# A nanobody against transglycosylase SLT domain 1

One helical arginine of the target meets the starting nanobody in two ways: its backbone takes a hydrogen bond from CDR1, while a hydrophobic CDR3 side chain rests against it. The target is transglycosylase SLT domain 1, from an uncultured Caudovirales phage. All structures and binding effects described here come from computational prediction, and none has been measured.

Target sequence: MPAHTEAATRGDCPQHHAILKRYGLPPKIFGPIAYRESRCSFTSISAIRKSTGRPDVGLLQIQGSWKTVTHRVCRLKPNENHIVALTRPDCQLRVAAYLYADGKGLGHWRATSGTHG

Starting nanobody: QVQLQQSGGGLVQAGGSLRLSCAASGRTNVLKLMGWFRQAPGKEREFVGGIDLTEDTITYADSVRGRFTISRDDAKATVYLQMNSLKPEDTAVYYCATNYVGIELSREEEYDIWGQGTQVTVSS

The predicted pose of the binder on its target:
Amino acid sequence: MPAHTEAATRGDCPQHHAILKRYGLPPKIFGPIAYRESRCSFTSISAIRKSTGRPDVGLLQIQGSWKTVTHRVCRLKPNENHIVALTRPDCQLRVAAYLYADGKGLGHWRATSGTHG
Amino acid sequence: QVQLQQSGGGLVQAGGSLRLSCAASGRTNVLKLMGWFRQAPGKEREFVGGIDLTEDTITYADSVRGRFTISRDDAKATVYLQMNSLKPEDTAVYYCATNYVGIELSREEEYDIWGQGTQVTVSS
Repeated sequence: MPAHTEAATRGDCPQHHAILKRYGLPPKIFGPIAYRESRCSFTSISAIRKSTGRPDVGLLQIQGSWKTVTHRVCRLKPNENHIVALTRPDCQLRVAAYLYADGKGLGHWRATSGTHG
Repeated sequence: QVQLQQSGGGLVQAGGSLRLSCAASGRTNVLKLMGWFRQAPGKEREFVGGIDLTEDTITYADSVRGRFTISRDDAKATVYLQMNSLKPEDTAVYYCATNYVGIELSREEEYDIWGQGTQVTVSS
């Protein structure tokens, strides 16, 4: 009862720390980001961005504009919908790990990654 | 981007040893997995062993367990495969491979960047 709901009220998504770590995403950094981005939900989908015509998707709110990256990193078949794929934990976290490693690092999550912001 | 340069192969008598090196250049601090694979003539490429660089976990194929050892030198961005007690069956082209993203060490589909390959020949 009470012990299993406490994780949902923390600002760092502790229920996801193990899977974040498995994908090379430090939980002390990405737990708070996940909370701020999606309130710890892999299935969160934002409103459509006017600039891209696509939503932000999943635990870490990966921009839907990352179609080519998502297809390659998640090994999607040509006809698979990359927005739907981004709601799956494996694909979400593979794309997040790719973006974390791409030279911009936390720049992809600048608004939600800082304790100063 | 990241490139892999292999070295250390060659011809060796059965029972002997070789050390293969896989040196990464470029943005090496973000690499996730480093795997070793080999391919004998007429056979499919097979996993030999690998290391998850972020979790510091090492896995070996059963055929080499106890004879081969993986180690790393982070300052040189290099992973080594120490091969001891070599057998003629170990004759193959050995490849190292890496990625930025991946969680399954033994699956070659996890790897995006491959070294050029190094011939290892073990004579009787």

Numbering runs sequentially along each chain and follows no antibody scheme. The arginine is target R22, and its binder partners are K32 and I103. Along the target helix from R94 to A101, binder V101 lies against R94, A97 and Y98, while binder R27, V30 and Y100 gather around A101. Binder E110 forms salt bridges with target R75 and R94.

## The target stretch from K21 to G24

Round 1 makes Y100I/I103L in CDR3 of the starting design, the first template, and the result is a large predicted loss. In the template, binder Y100 leans on target A101, and I103 on target R22 and Y23. The variant cannot be placed reliably on the target. Both new residues are hydrophobic, which suggests that shape matters at one or both positions. Neither mutation is kept.

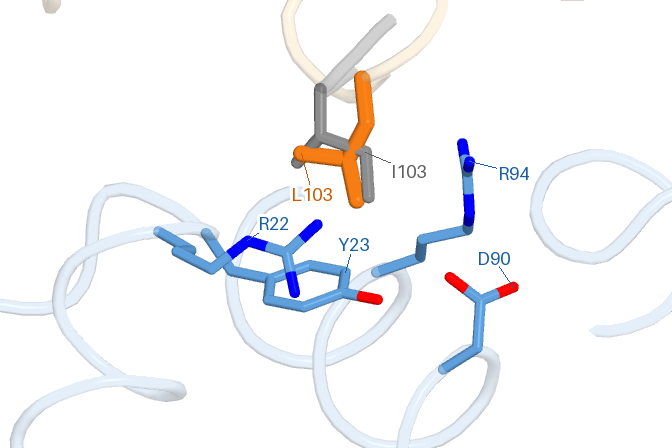
I103L beside target R22, Y23, D90 and R94, with the old side chain in gray, the new one in orange and target residues in blue. These views use one predicted model apiece and draw its polar contacts as dashes; only those that persist from model to model count as bonds in the text.

Round 2 tries T54V/E55Y in CDR2, and this variant is expected to be a much weaker binder. Binder T54 only grazes target G24, and E55 brushes target K21 and R22. No dependable binding arrangement emerges after the change. Removing an acid near basic residues may be costly, but such faint contacts do not explain the size of the loss. The starting design remains the template.

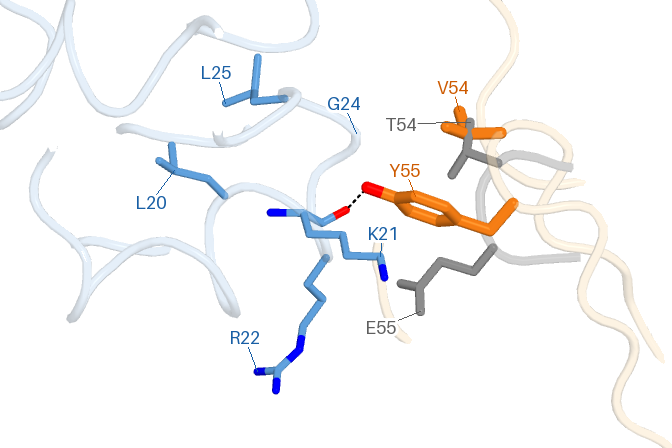
T54V/E55Y next to the target stretch from L20 to L25.

Round 3 introduces L33I/I103V and gives a predicted gain. Binder position 33, in CDR1, has no steady target contact as either leucine or isoleucine. V103 keeps the contacts that I103 makes with target R22 and Y23. Valine retains the beta branch of isoleucine with one carbon fewer, and may fit more easily against the arginine's aliphatic stem and the tyrosine ring. I33 could instead act indirectly, by adjusting the loops, so the credit cannot be divided. Both mutations enter the template.

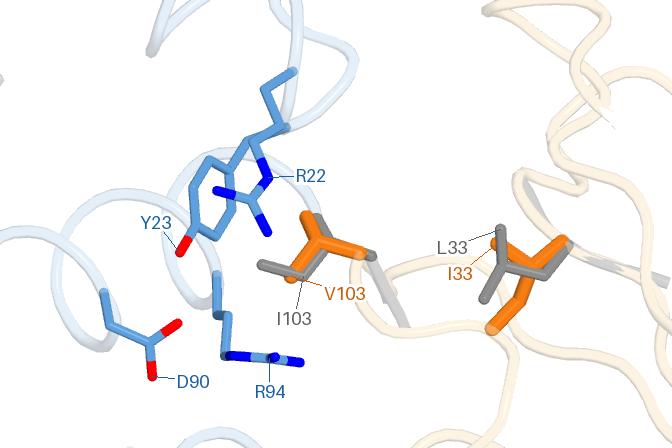
L33I/I103V with target R22, Y23, D90 and R94.

## CDR1 and target A101

In round 4, V30I/G102D brings a large predicted loss against the new template. Binder V30 sits against target A101, and G102 in CDR3 skims target R22 and R94. The variant's position on the target is uncertain. An aspartate might seem well suited to these arginines, but glycine permits backbone turns and close approaches that other residues resist. Losing that freedom is one possible cause, and extra bulk at position 30 is another. The pair is dropped.

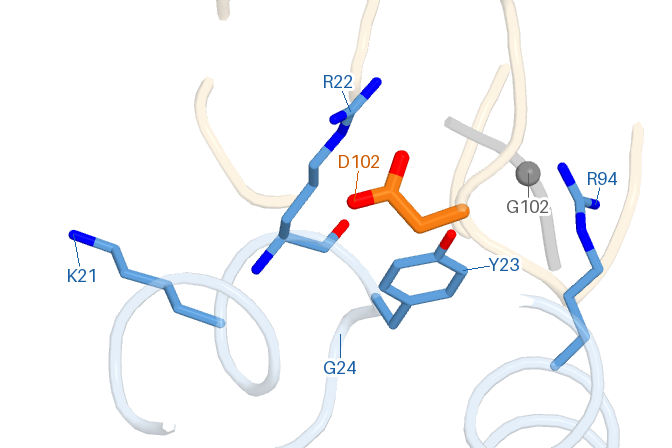
G102D, laid onto the template's pose, near target R22, Y23 and R94.

Round 5 pairs mutations in CDR1 and CDR3, V30E/D112L, and a far weaker binder is expected. V30 offers target A101 a nonpolar surface, whereas binder D112 only just reaches target R72. The modelled variant settles into no clear binding mode. A carboxylate is a poor partner for an alanine methyl group, and leucine at 112 gives up any attraction to the arginine, so either could contribute. The template stands.

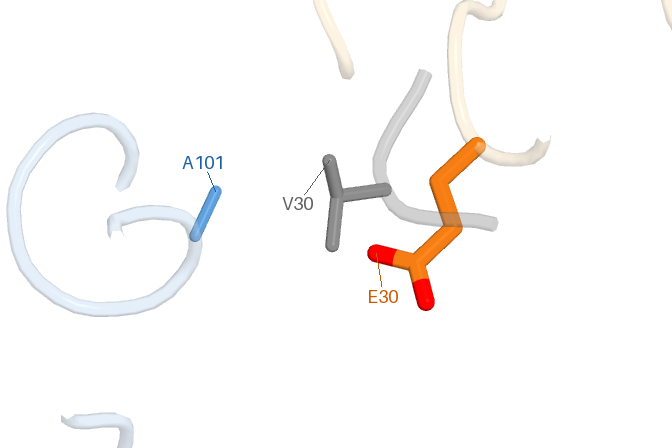
V30E beside target A101.

Round 6 tests R27K/E110K, with a large predicted loss. In the template, binder R27 hydrogen-bonds to the backbone of target A101, and E110 now has target R94 as its only salt-bridge partner. Neither lysine can be assigned trustworthy contacts. Reversing the charge at 110 plausibly turns attraction into repulsion, while lysine at 27 keeps the charge but lacks arginine's broad, flat hydrogen-bonding group. Both mutations are discarded.

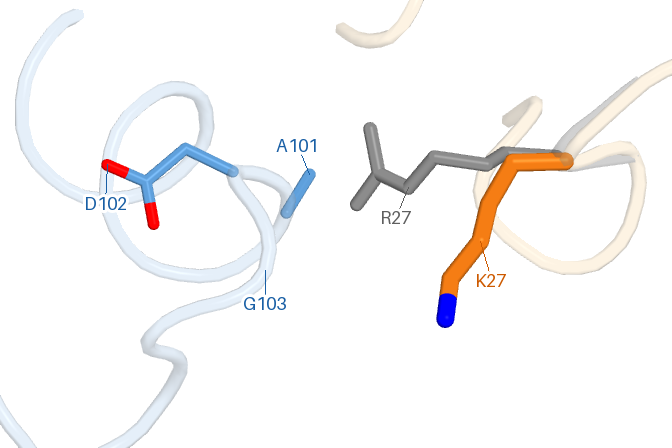
R27K, overlaid on the template's pose, with target A101, D102 and G103.

Round 7, R27K/V103S, is also expected to bind much more weakly. The mutations alter the binder's hydrogen-bond donor to target A101 and its nonpolar contact with target R22 and Y23, and the resulting complex is poorly defined. Serine is probably too small and polar to stand in for valine. R27K is common to this round and the previous one, but it is not tested alone, so its own cost is unknown. The template is unchanged.

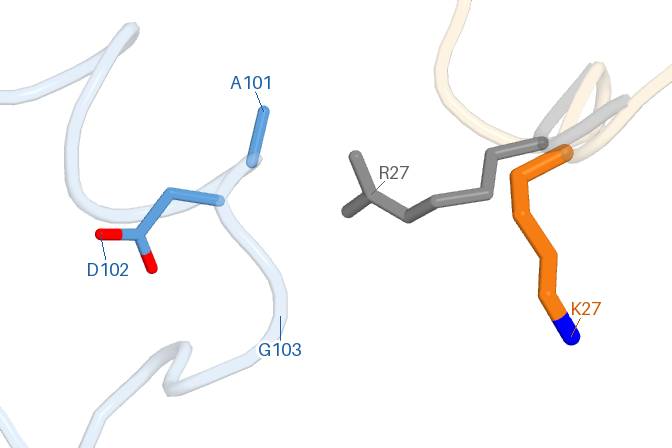
R27K near target A101 to G103, with the variant placed in the template's pose.

## Around target R22

With E55L/V103K, round 8 produces a large predicted loss. Binder E55 rests against target K21 in this template, and V103 against target R22 and Y23. The variant finds no convincing fit. Together the mutations remove a negative charge beside a lysine and add a positive one beside an arginine, which probably makes the binder a poorer match for this basic patch. Neither goes forward.

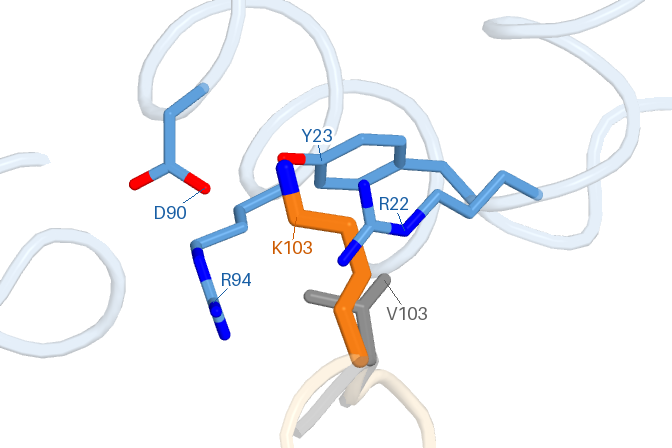
V103K, superimposed on the template's pose, among target R22, Y23, D90 and R94.

Round 9 changes CDR3 with G102N/E104S, and the expectation is a much weaker binder. Both original residues make only glancing contact with target R22, and G102 also with target R94. Where their replacements would sit is unresolved. The light contacts explain little, although asparagine may disturb a turn that needs glycine, and serine removes an acid near the arginine. The template keeps G102 and E104.

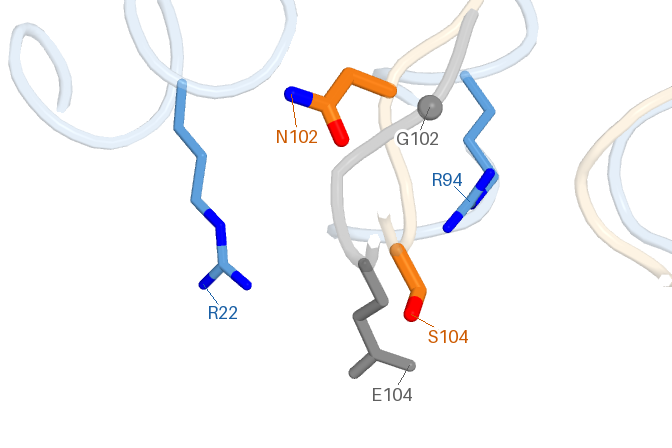
G102N/E104S, set in the template's pose, with target R22 and R94.

Round 10 applies K32M/E104K, and the predicted loss is large. Binder K32 hydrogen-bonds to the backbone of target R22 and lies along target Y23 and G24, while E104 is at the fringe of R22. No reliable interface is modelled for the variant. Methionine has a similar reach to lysine but cannot donate that hydrogen bond, and K104 would bring a like charge toward the arginine. Either could account for the result, and both are set aside.

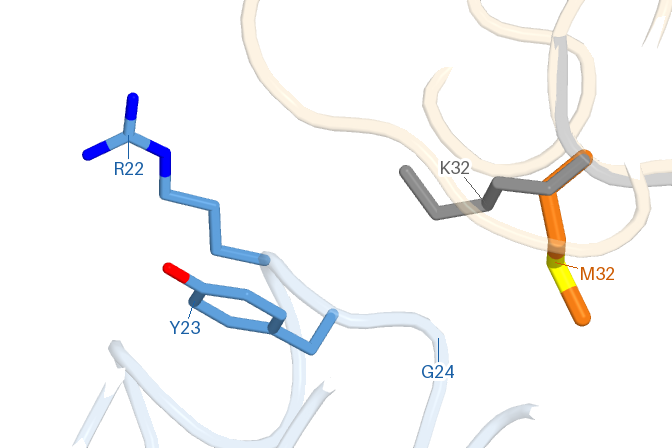
K32M, laid over the template's pose, beside target R22, Y23 and G24.

## CDR3 along target R75 and the R94 helix

Round 11 makes the adjacent mutations E109P/E110S, giving a design expected to bind far more weakly. Binder E109 lies against target R75, and E110 pairs with target R94. The variant's orientation on the target is in doubt. It loses both acids facing these arginines, and proline also restricts the backbone, so charge and loop shape are both plausible causes. The glutamates stay in the template.

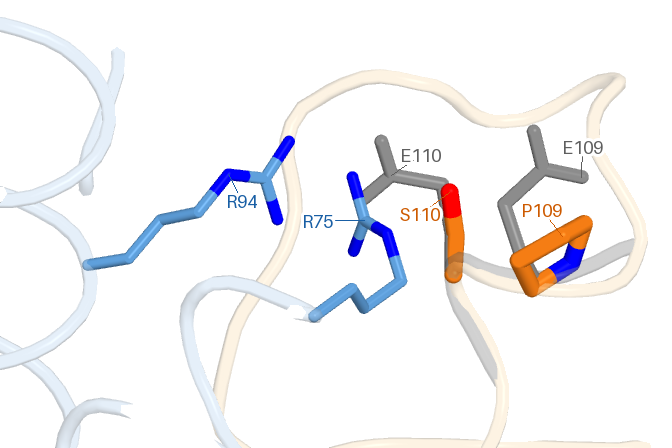
E109P/E110S, mapped onto the template's pose, with target R75 and R94.

For V30I/G102T in round 12, the outcome is a large predicted loss. The template's contacts, V30 with target A101 and more faintly G102 with target R22 and R94, have no dependable counterparts in the variant. Relative to round 4, threonine replaces aspartate, so the acid's charge cannot explain both losses. Any side chain at 102 may be unwelcome, but the shared V30I remains a candidate too. The template carries on as before.

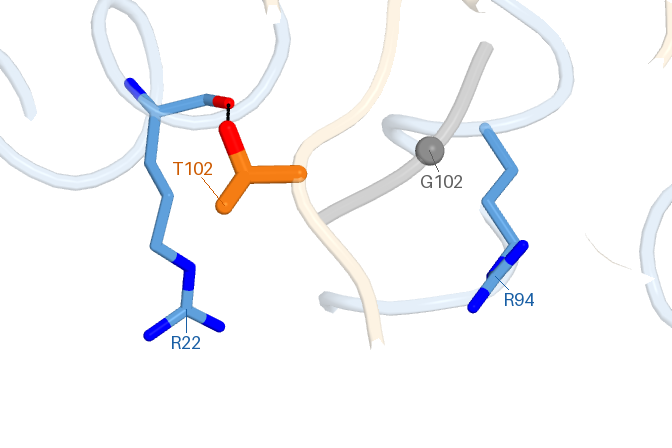
G102T near target R22 and R94.

Round 13 combines Y100F/G102D and is expected to yield a much weaker binder. Binder Y100 contacts target A101, with G102 at the edge of target R22 and R94, and the variant's placement is too uncertain to read new contacts. Phenylalanine preserves the ring and removes only the hydroxyl. Because V30 is intact here, suspicion of the glycine replacement grows, though a role for that hydroxyl is not excluded. Neither mutation is adopted.

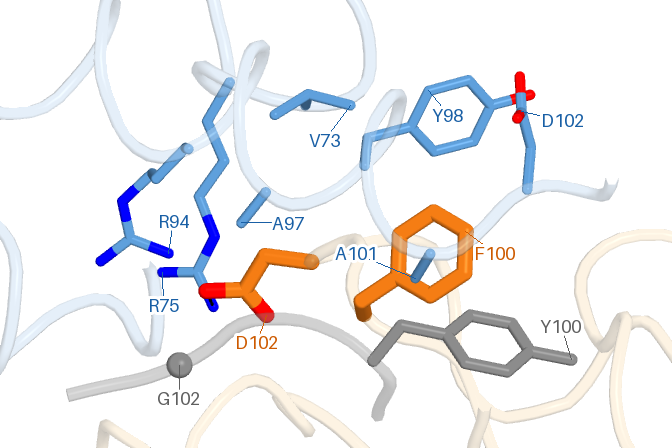
Y100F/G102D with target residues including R75, R94, A97, Y98 and A101.

In round 14, V101E/E110P leads to a large predicted loss. Binder V101 nestles against R94, A97 and Y98 on one face of the target helix, and E110 bridges to the same arginine. The variant has no well-supported binding geometry. Moving an acid to 101 apparently does not make up for removing the one at 110. The new carboxylate would face a largely nonpolar surface, and proline could distort the loop. The round 3 design remains the template.

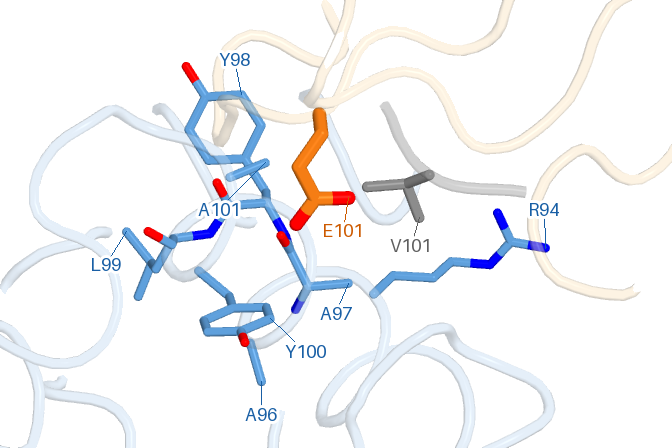
V101E, aligned to the template's pose, against the target helix bearing R94, A97, Y98 and A101.

## The rims at target A101 and P26

Round 15 introduces V30A/T54Y, and this design is expected to be a stronger binder. In CDR1, shortening V30 to alanine leaves only a light touch on target A101. In CDR2, where T54 scarcely reaches target G24, Y54 spreads across target K21, G24 and P26. An aromatic ring suits such a surface, made of a lysine's hydrocarbon stem, exposed glycine backbone and a proline ring. The broader contact is a plausible source of the gain, although A30 may contribute and neither mutation is tested alone. Both are kept.

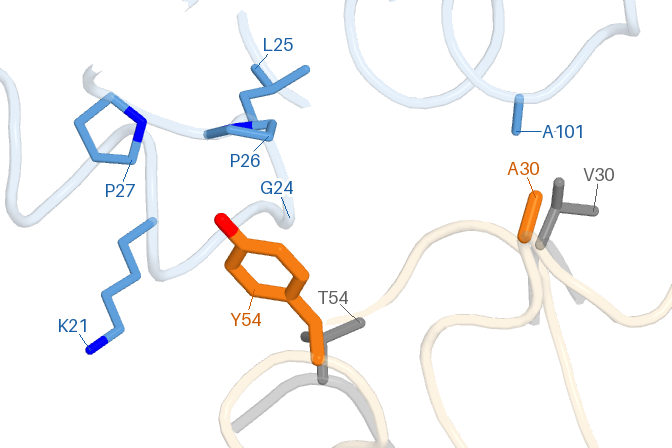
V30A/T54Y with target K21, G24, P26 and A101.

## What the target wants from a binder

The best design overall comes from round 15 and carries V30A/L33I/T54Y/I103V. It shows a large predicted gain over the start, and its interface is modelled with confidence.

Final nanobody: QVQLQQSGGGLVQAGGSLRLSCAASGRTNALKIMGWFRQAPGKEREFVGGIDLYEDTITYADSVRGRFTISRDDAKATVYLQMNSLKPEDTAVYYCATNYVGVELSREEEYDIWGQGTQVTVSS

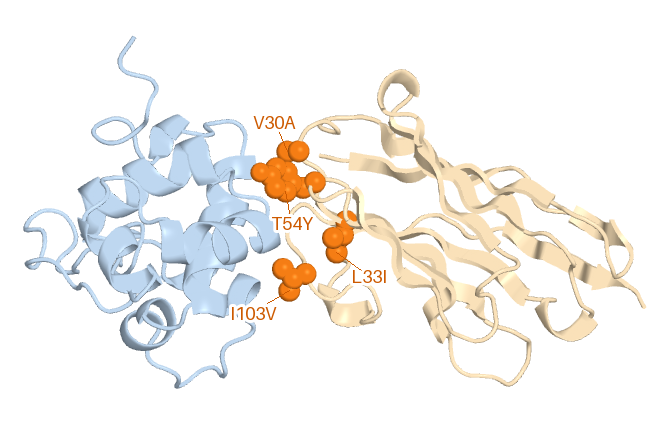
The whole final complex, with the target in pale blue, the binder in pale orange and the side chains that differ from the start as orange spheres.

Along target K21 to P26, the predictions favor a hydrogen-bond donor flanked by well-fitted nonpolar surfaces. Binder K32 bonds to the backbone of R22, a compact branched V103 meets R22 and Y23, and aromatic Y54 covers K21, G24 and P26, with E55 also against K21. Along the target helix from R94 to A101, they favor a small hydrophobic residue at binder position 101, tyrosine at 100, and arginine at 27 to reach the backbone of A101.

Acids suit the target's arginines in these models. Binder E110 forms a salt bridge with R94, and E109 lies against R75 with a backbone hydrogen bond to it. Binder R107 remains close to the like charge of target R75, and no round tests it.

The predictions argue against removing those acids, adding lysines near target R22 or R94, putting polar residues at binder positions 101 or 103, or introducing proline at 109 or 110. They also favor keeping position 30 small and retaining G102, despite its faint contacts. Every round changes a pair of residues, so each of these single-position preferences is an inference.